# Side-chain replacements in a minibinder against an ArsR family regulator

The starting design is a helical minibinder of 93 residues, modelled against an ArsR family transcriptional regulator from Chloroflexota.

Target sequence: MNNERQAAQARTQRLKRLREEHSETVARTQELLKAQKALRRQLCQPMRDNPKTIPELAEATGIPAGEVLWHITAMKKYDLVEEVGMCGEYYLYQRREEKKL

Starting design: SELLRELEEMIEIARGSSDYYSVVAEVVDEAEAAGLSSSEKRKLVKAAFENPPPPTKEDLKLLRNLFRKYPRVLRVLVEEGFIPESEARLLIQ

The predicted pose of the binder on its target:
């Protein structure tokens, strides 16, 4: 018996469990979307007056900087946020929807 | 390869699961241990991070450890434009 055979068997069992759980993940996905919307709103408040860096957003919200970066890059991908300059080595971010006003 | 296909399937099935980032870490570990090519490993990373669910605080700790263990993963994220290069170190501090 070798490690490749054990790895394949473990992978097969993992896939089986994931398939069983998949049928129950719809409600979890909806809760994640609701949490994401609330987080986006929380991150947008500090940016209302002027653009902010990731550390500034982390300070204003109490959310760790790595977590803030993760969410801001996702929002940038969906054109909700834009890079508008730099402060040192950090980009300055602004919410695109603020420009509508 | 058959392994690449199975690993890609694990990622897609796990999407939406509370275990998602644990599965991603397992997939990366297994891909590295099996010696998949650079292009195959890049394909897996792109699949995992192109439309990622929001990570929890625990997920971010797991991701930080993953990025430290396999710098290639973070490098792919930067090269694909998912994470700005200048700020990527915030994910591993």
């Amino acid at each position: 018996m070798n490690n490749e055979r054990q790895a394949a068997q473990a992978r097969t069992q993992r896939l089986k469990r994931l398939r069983e759980e998949h049928s129950e993940t719809v409600a979890r996905t909806q809760e994640l979307l609701k949490a994401q919307k609330a987080l986006r709103r929380q991150l947008c408040q500090p940016m209302r007056d002027n653009p902010k860096t990731i550390p500034e957003l982390a300070e204003a919200t109490g959310i760790p900087a790595g977590e803030v970066l993760w969410h801001i890059t996702a929002m940038k991908k969906y054109d909700l946020v834009e890079e508008v300059g730099m402060c040192g080595e950090y980009y300055l971010y602004q919410r695109r929807e603020e420009k509508k006003l | 390869s058959e392994l690449l296909r199975e690993l890609e399937e694990m990622i897609e099935i796990a999407r939406g699961s509370s275990d998602y980032y644990s599965v991603v870490a397992e997939v990366v570990d297994e891909a590295e241990a099996a010696g998949l090519s650079s292009s195959e490993k890049r394909k897996l990373v792109k699949a995992a991070f192109e439309n990622p669910p929001p990570p929890t605080k625990e997920d971010l700790k797991l991701l930080r450890n993953l990025f430290r263990k396999y710098p290639r993963v973070l490098r792919v994220l930067v090269e694909e434009g998912f994470i700005p290069e200048s700020e990527a170190r915030l994910l591993i501090q």

The binder's first two helices lie along the target's N-terminal stretch, from Arg11 to Arg19. Its middle section surrounds target Trp70, while its last loop and sixth helix cover target Leu69, Tyr90 and Tyr91. Every structure and binding outcome here is computed, and none is measured.

## The target's aromatic surface

The first step changes binder glutamate 87 to threonine, and the prediction is that binding is down. From the last loop, Glu87 rests against target Leu69, Tyr91 and Tyr93, hydrogen bonding to the Tyr91 backbone and to Tyr93. The variant has no reliable placement, perhaps because threonine is too short to reach these partners. The starting design remains the running best.

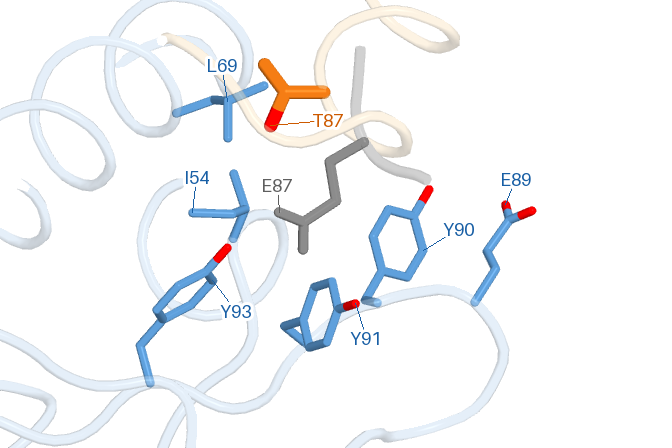
Glutamate 87 (gray) to threonine (orange) is overlaid on the earlier pose, with target Leu69, Tyr91 and Tyr93 in blue. Each close-up shows one of several predicted models, with close polar atoms joined by dashes; only those that persist from model to model count as bonds in the text.

Versus the running best, the variant changing phenylalanine 49 to serine is probably the weaker binder. Phe49, in the binder's third helix, lies against target Trp70. A small polar side chain presumably cannot replace this packing between rings, and the variant, whose position is uncertain, is dropped.

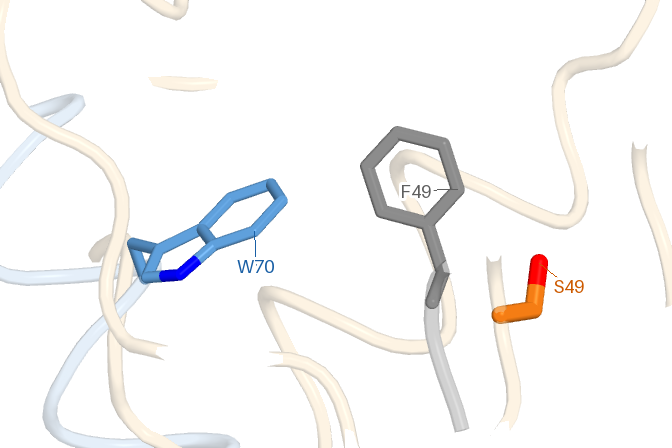
Phenylalanine 49 to serine is overlaid on the earlier pose beside target Trp70.

Changing aspartate 19 to glutamate and serine 86 to asparagine, both in binder loops, is expected to strengthen the complex. Position 19 keeps its salt bridge to target Arg14 and stays near the like charge of target Glu21. Where Ser86 only grazes the target, Asn86 hydrogen bonds to the backbone of target Glu89 and packs against Tyr91, although binder Ile83 leaves target Thr73. The amide is a plausible source of the gain, but neither replacement is tested alone. Both are carried forward.

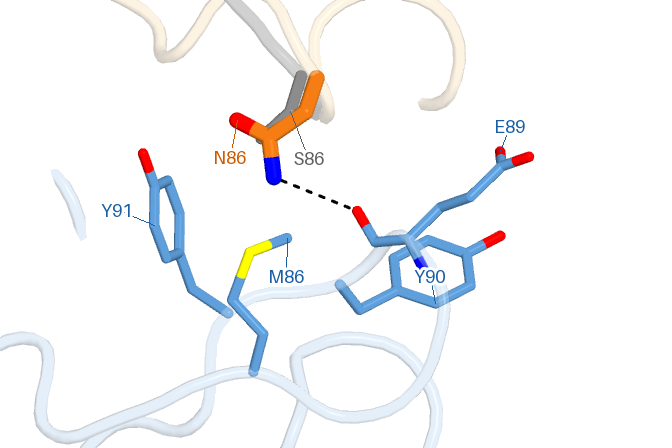
Serine 86 to asparagine is shown with target Glu89, Tyr90 and Tyr91.

For phenylalanine 49 to tyrosine with leucine 90 to arginine, predicted binding is sharply down. In the running best, Phe49 meets target Trp70, and Leu90, in the sixth helix, sits against target Ile54, Leu69 and Tyr90. No dependable pose emerges for the variant. A charge on that nonpolar patch, the added hydroxyl near Trp70, or both may be responsible, and the pair is discarded.

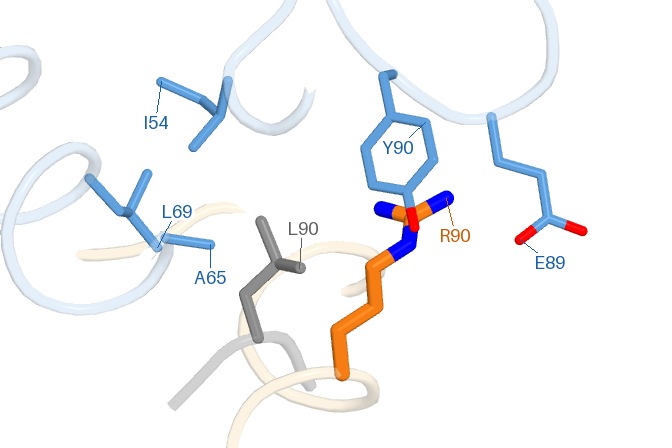
Leucine 90 to arginine is overlaid on the earlier pose near target Ile54, Leu69 and Tyr90.

## The target's N-terminal stretch

Changing valine 23 to alanine and phenylalanine 67 to serine probably gives a weaker binder than the running best. In the binder's second helix, Val23 packs against target Leu18, whereas alanine only brushes target Arg14. In the fourth helix, Ser67 loses the contact that phenylalanine makes with target Trp70. Lost nonpolar packing at either site could explain the result, and neither replacement is kept.

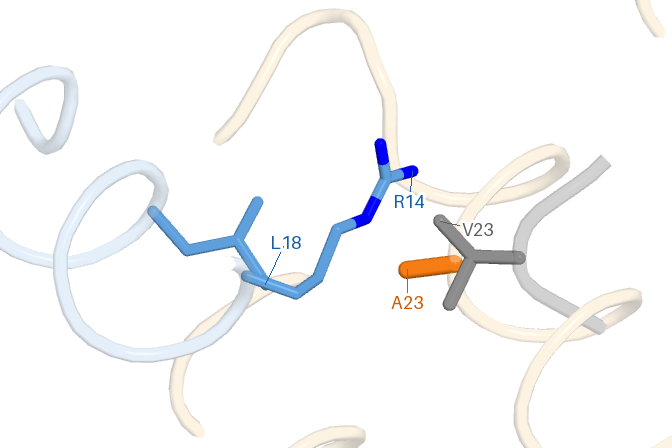
Valine 23 to alanine is shown with target Arg14 and Leu18.

The replacement of glutamate 30 by alanine is expected to weaken the complex. Binder Glu30, in the second helix, lies along target Arg11 and forms a salt bridge with it. Alanine is uncharged and scarcely reaches the arginine, which may account for the loss in this design. The running best is unchanged.

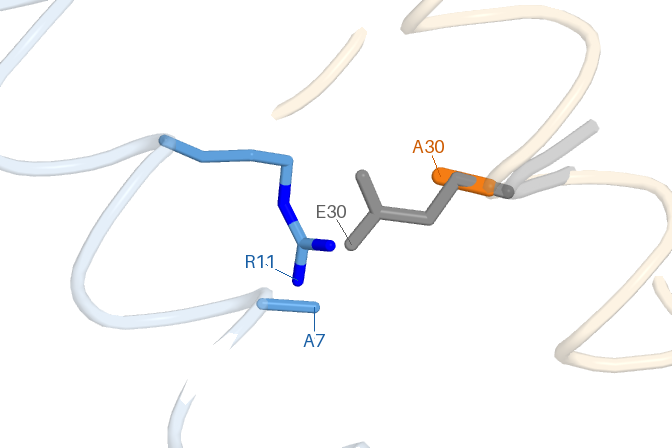
Glutamate 30 to alanine is shown with target Ala7 and Arg11.

For serine 17 to lysine, the call is that predicted binding is up. Serine, in the loop after the binder's first helix, makes only glancing contact. Lysine packs against target Leu18 and hydrogen bonds to the backbone of Leu18 and Glu21. Its long chain apparently supplies both nonpolar surface and the reach to deliver an amine, and it joins the running best.

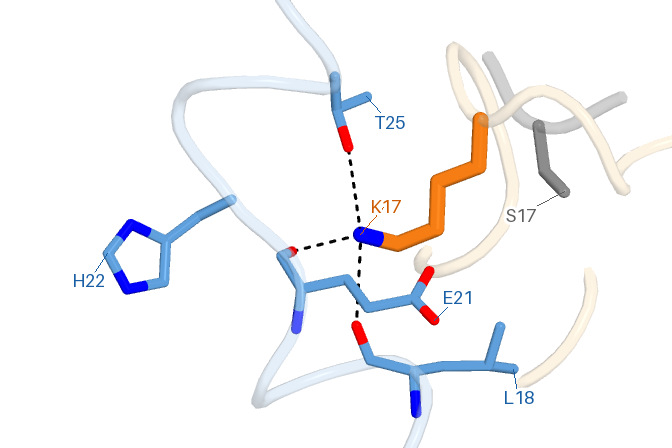
Serine 17 to lysine is shown with target Leu18, Glu21 and Thr25.

Against the running best, the variant changing lysine 17 to serine and glutamate 26 to serine is predicted to be the weaker binder. The reversion gives up the lysine's packing and backbone bonds. In the second helix, position 26 trades its salt bridge to target Arg14 for a hydrogen bond, and binder Ser22 also bonds to that arginine. The preceding step suggests that the reversion could suffice for the loss, leaving the effect of Ser26 unclear. Both are dropped.

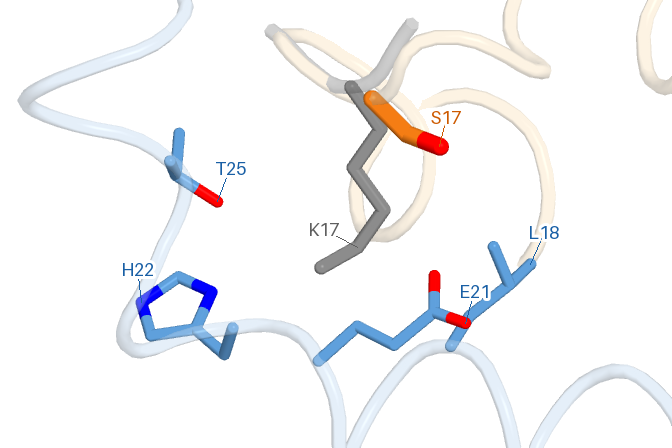
Lysine 17 to serine is shown with target Leu18, Glu21 and His22.

## Around target Glu89

Changing phenylalanine 49 to tyrosine and asparagine 86 to alanine is expected to weaken the complex greatly. Alanine lacks the amide that bonds to the backbone of target Glu89, and tyrosine adds a hydroxyl to the ring that meets target Trp70. The variant cannot be placed with confidence and is discarded. Binder Tyr49 now features in two large losses, which makes it suspect without isolating its effect.

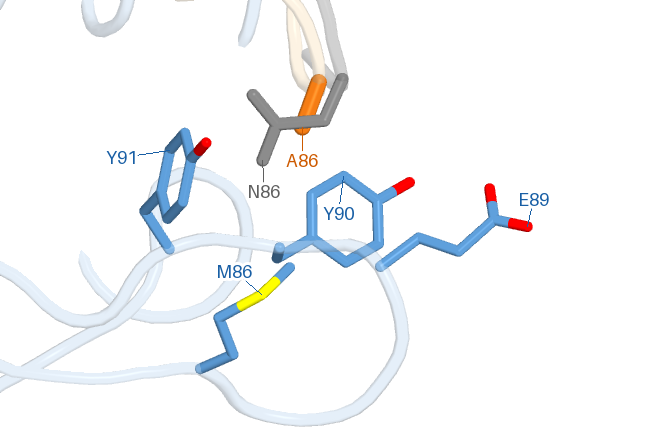
Asparagine 86 to alanine is shown with target Glu89, Tyr90 and Tyr91.

For glycine 16 to leucine with arginine 89 to proline, computed binding is far down. Binder Gly16 is a loop residue with no lasting target contact, while Arg89, in the sixth helix, forms a salt bridge with target Glu89. The variant's pose is unresolved. Backbone strain is a possible cause, since glycine permits turns that leucine resists and proline tends to disrupt helices. Neither is retained.

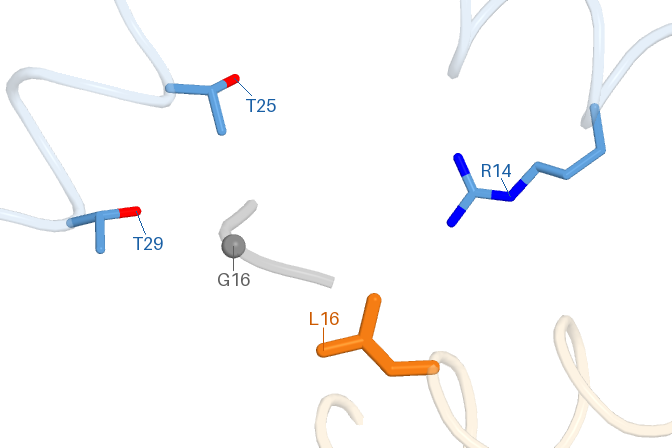
Glycine 16 to leucine is overlaid on the earlier pose with target Arg14, Thr25 and Thr29.

## Beside target Glu67 and Trp70

Versus the running best, the variant changing leucine 60 to asparagine is predicted to bind about equally well. Leu60, in the binder's fourth helix, packs against target Glu67 and Trp70. Asparagine still touches Glu67 and hydrogen bonds to Trp70, which may offset the lost nonpolar contact. It is not adopted.

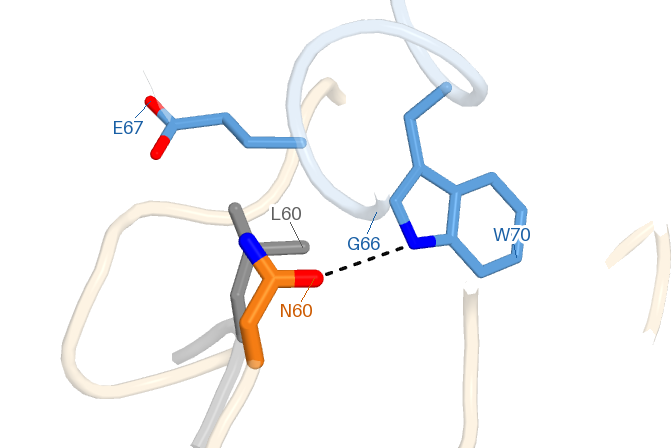
Leucine 60 to asparagine is shown with target Gly66, Glu67 and Trp70.

Changing leucine 60 to lysine is expected to weaken the complex severely. Although lysine might seem a natural partner for target Glu67, the variant finds no convincing pose and is dropped. Since neutral asparagine is tolerated, the cost may lie in partly burying a charge beside target Trp70.

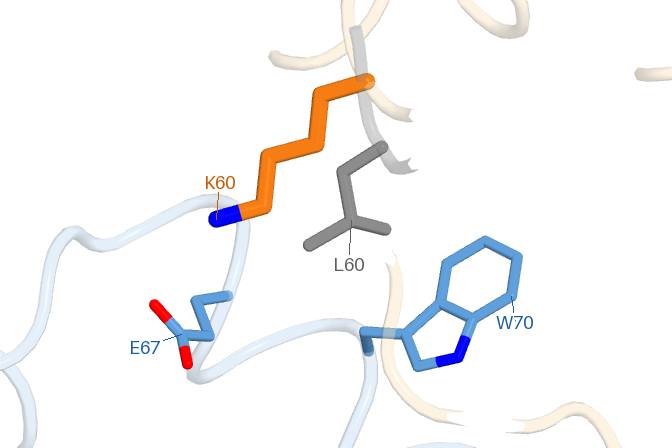
Leucine 60 to lysine is shown with target Glu67 and Trp70.

For leucine 60 to phenylalanine, modelled binding is up. The ring meets target Glu67 and Trp70 just as leucine does, but its broad, flat face may suit the tryptophan better. Elsewhere, binder Phe67 leaves Trp70, and binder Pro84 takes over from Leu90 against target Leu69. Phe60 is carried forward.

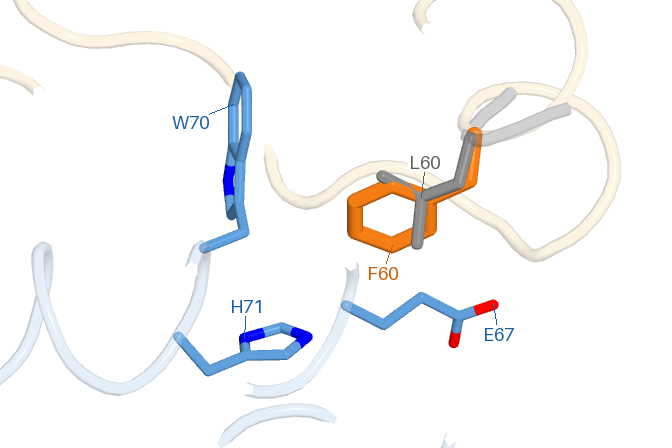
Leucine 60 to phenylalanine is shown with target Glu67, Trp70 and His71.

## Across both target surfaces

Changing lysine 17 to threonine and tyrosine 21 to phenylalanine gives a binder predicted to be about as good as the running best. Thr17 gives up the lysine's backbone bonds and rests against target Glu21 and His22, while binder Ser18 gains hydrogen bonds to Glu21. Binder Phe21, in the second helix, packs against target Trp70, which the tyrosine only skims. Gains and losses may cancel, and the pair is not kept.

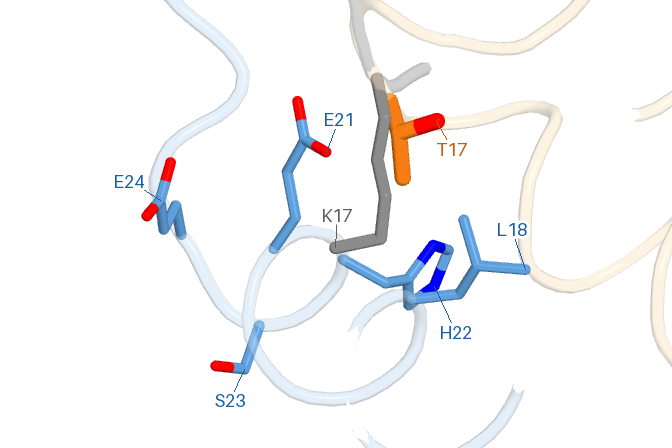
Lysine 17 to threonine is shown with target Leu18, Glu21 and His22.

Changing isoleucine 13 to leucine and isoleucine 83 to phenylalanine is expected to leave the complex about as strong as before. Position 13, in the first helix, still meets target Leu18 and Arg19. In the last loop, Phe83 turns a marginal contact into packing against target Leu69, Trp70 and Thr73, but binder Lys17 loses some of its contacts. The added bulk brings no evident net benefit, and the running best stands.

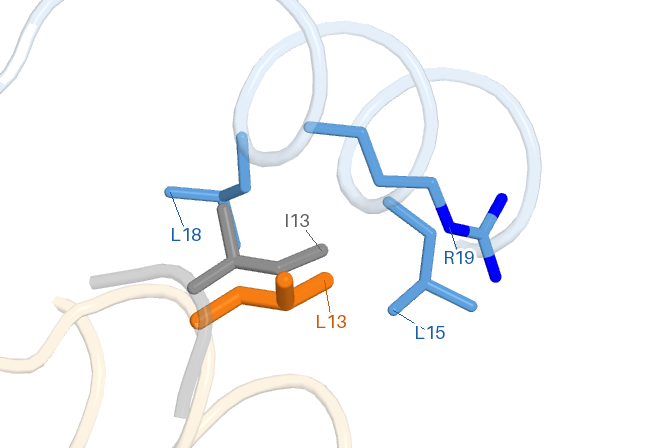
Isoleucine 13 to leucine is shown with target Leu15, Leu18 and Arg19.

For glutamate 30 to arginine with arginine 89 to histidine, predicted binding is up, and both are kept. His89 exchanges the salt bridge to target Glu89 for packing and a hydrogen bond with target Tyr90, and binder Pro54 gains contact with target Leu32. Arg30 no longer engages target Arg11, and the binder's first helix also sheds contacts. The Glu30 salt bridge thus seems dispensable here, despite the earlier loss with alanine. The contacts do not fully explain that difference, and neither replacement can be credited alone.

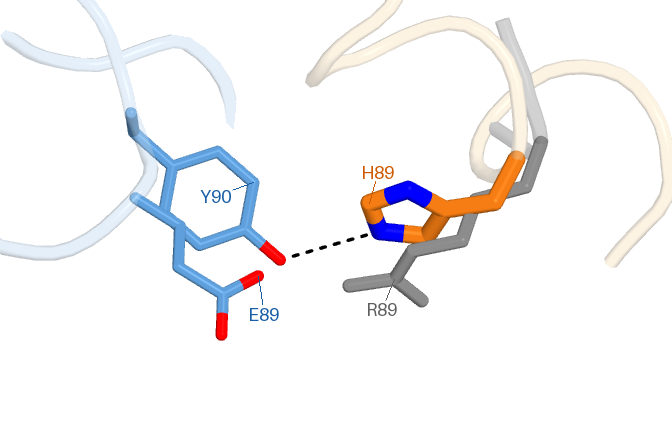
Arginine 89 to histidine is shown with target Glu89 and Tyr90.

## The whole interface

This last variant is the best design overall and is predicted to bind far better than the start. It carries Lys17, Glu19, Arg30, Phe60, Asn86 and His89.

Final design: SELLRELEEMIEIARGKSEYYSVVAEVVDRAEAAGLSSSEKRKLVKAAFENPPPPTKEDFKLLRNLFRKYPRVLRVLVEEGFIPENEAHLLIQ

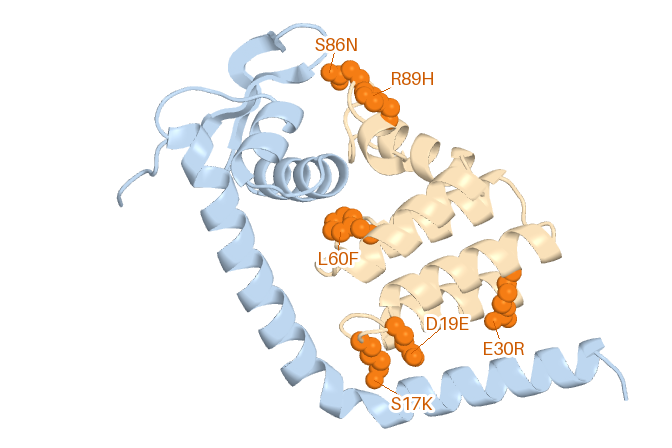
The final complex shows the target in pale blue and the binder in pale orange, with side chains that differ from the start as orange spheres.

The predictions favor a binder that surrounds target Trp70 with nonpolar side chains: phenylalanines at 49 and 60, supported by Pro52, Pro55 and Leu63. Nearby, binder Lys57 pairs with target Glu67. At the target's tyrosines, they favor polar groups that both pack and hydrogen bond, as binder Asn86, Glu87 and His89 do, with Leu90 and Leu91 covering the adjoining nonpolar surface. Lysine at binder position 17 helps when introduced, although the confidently modelled final interface includes no contacts from the first two helices or the loop between them.

The predictions disfavor serine at binder position 49, threonine at 87, lysine at 60 and alanine at 30. Tyrosine at 49, arginine at 90, alanine at 86, proline at 89 and leucine at 16 also warrant caution, though each appears only in paired replacements with large predicted losses.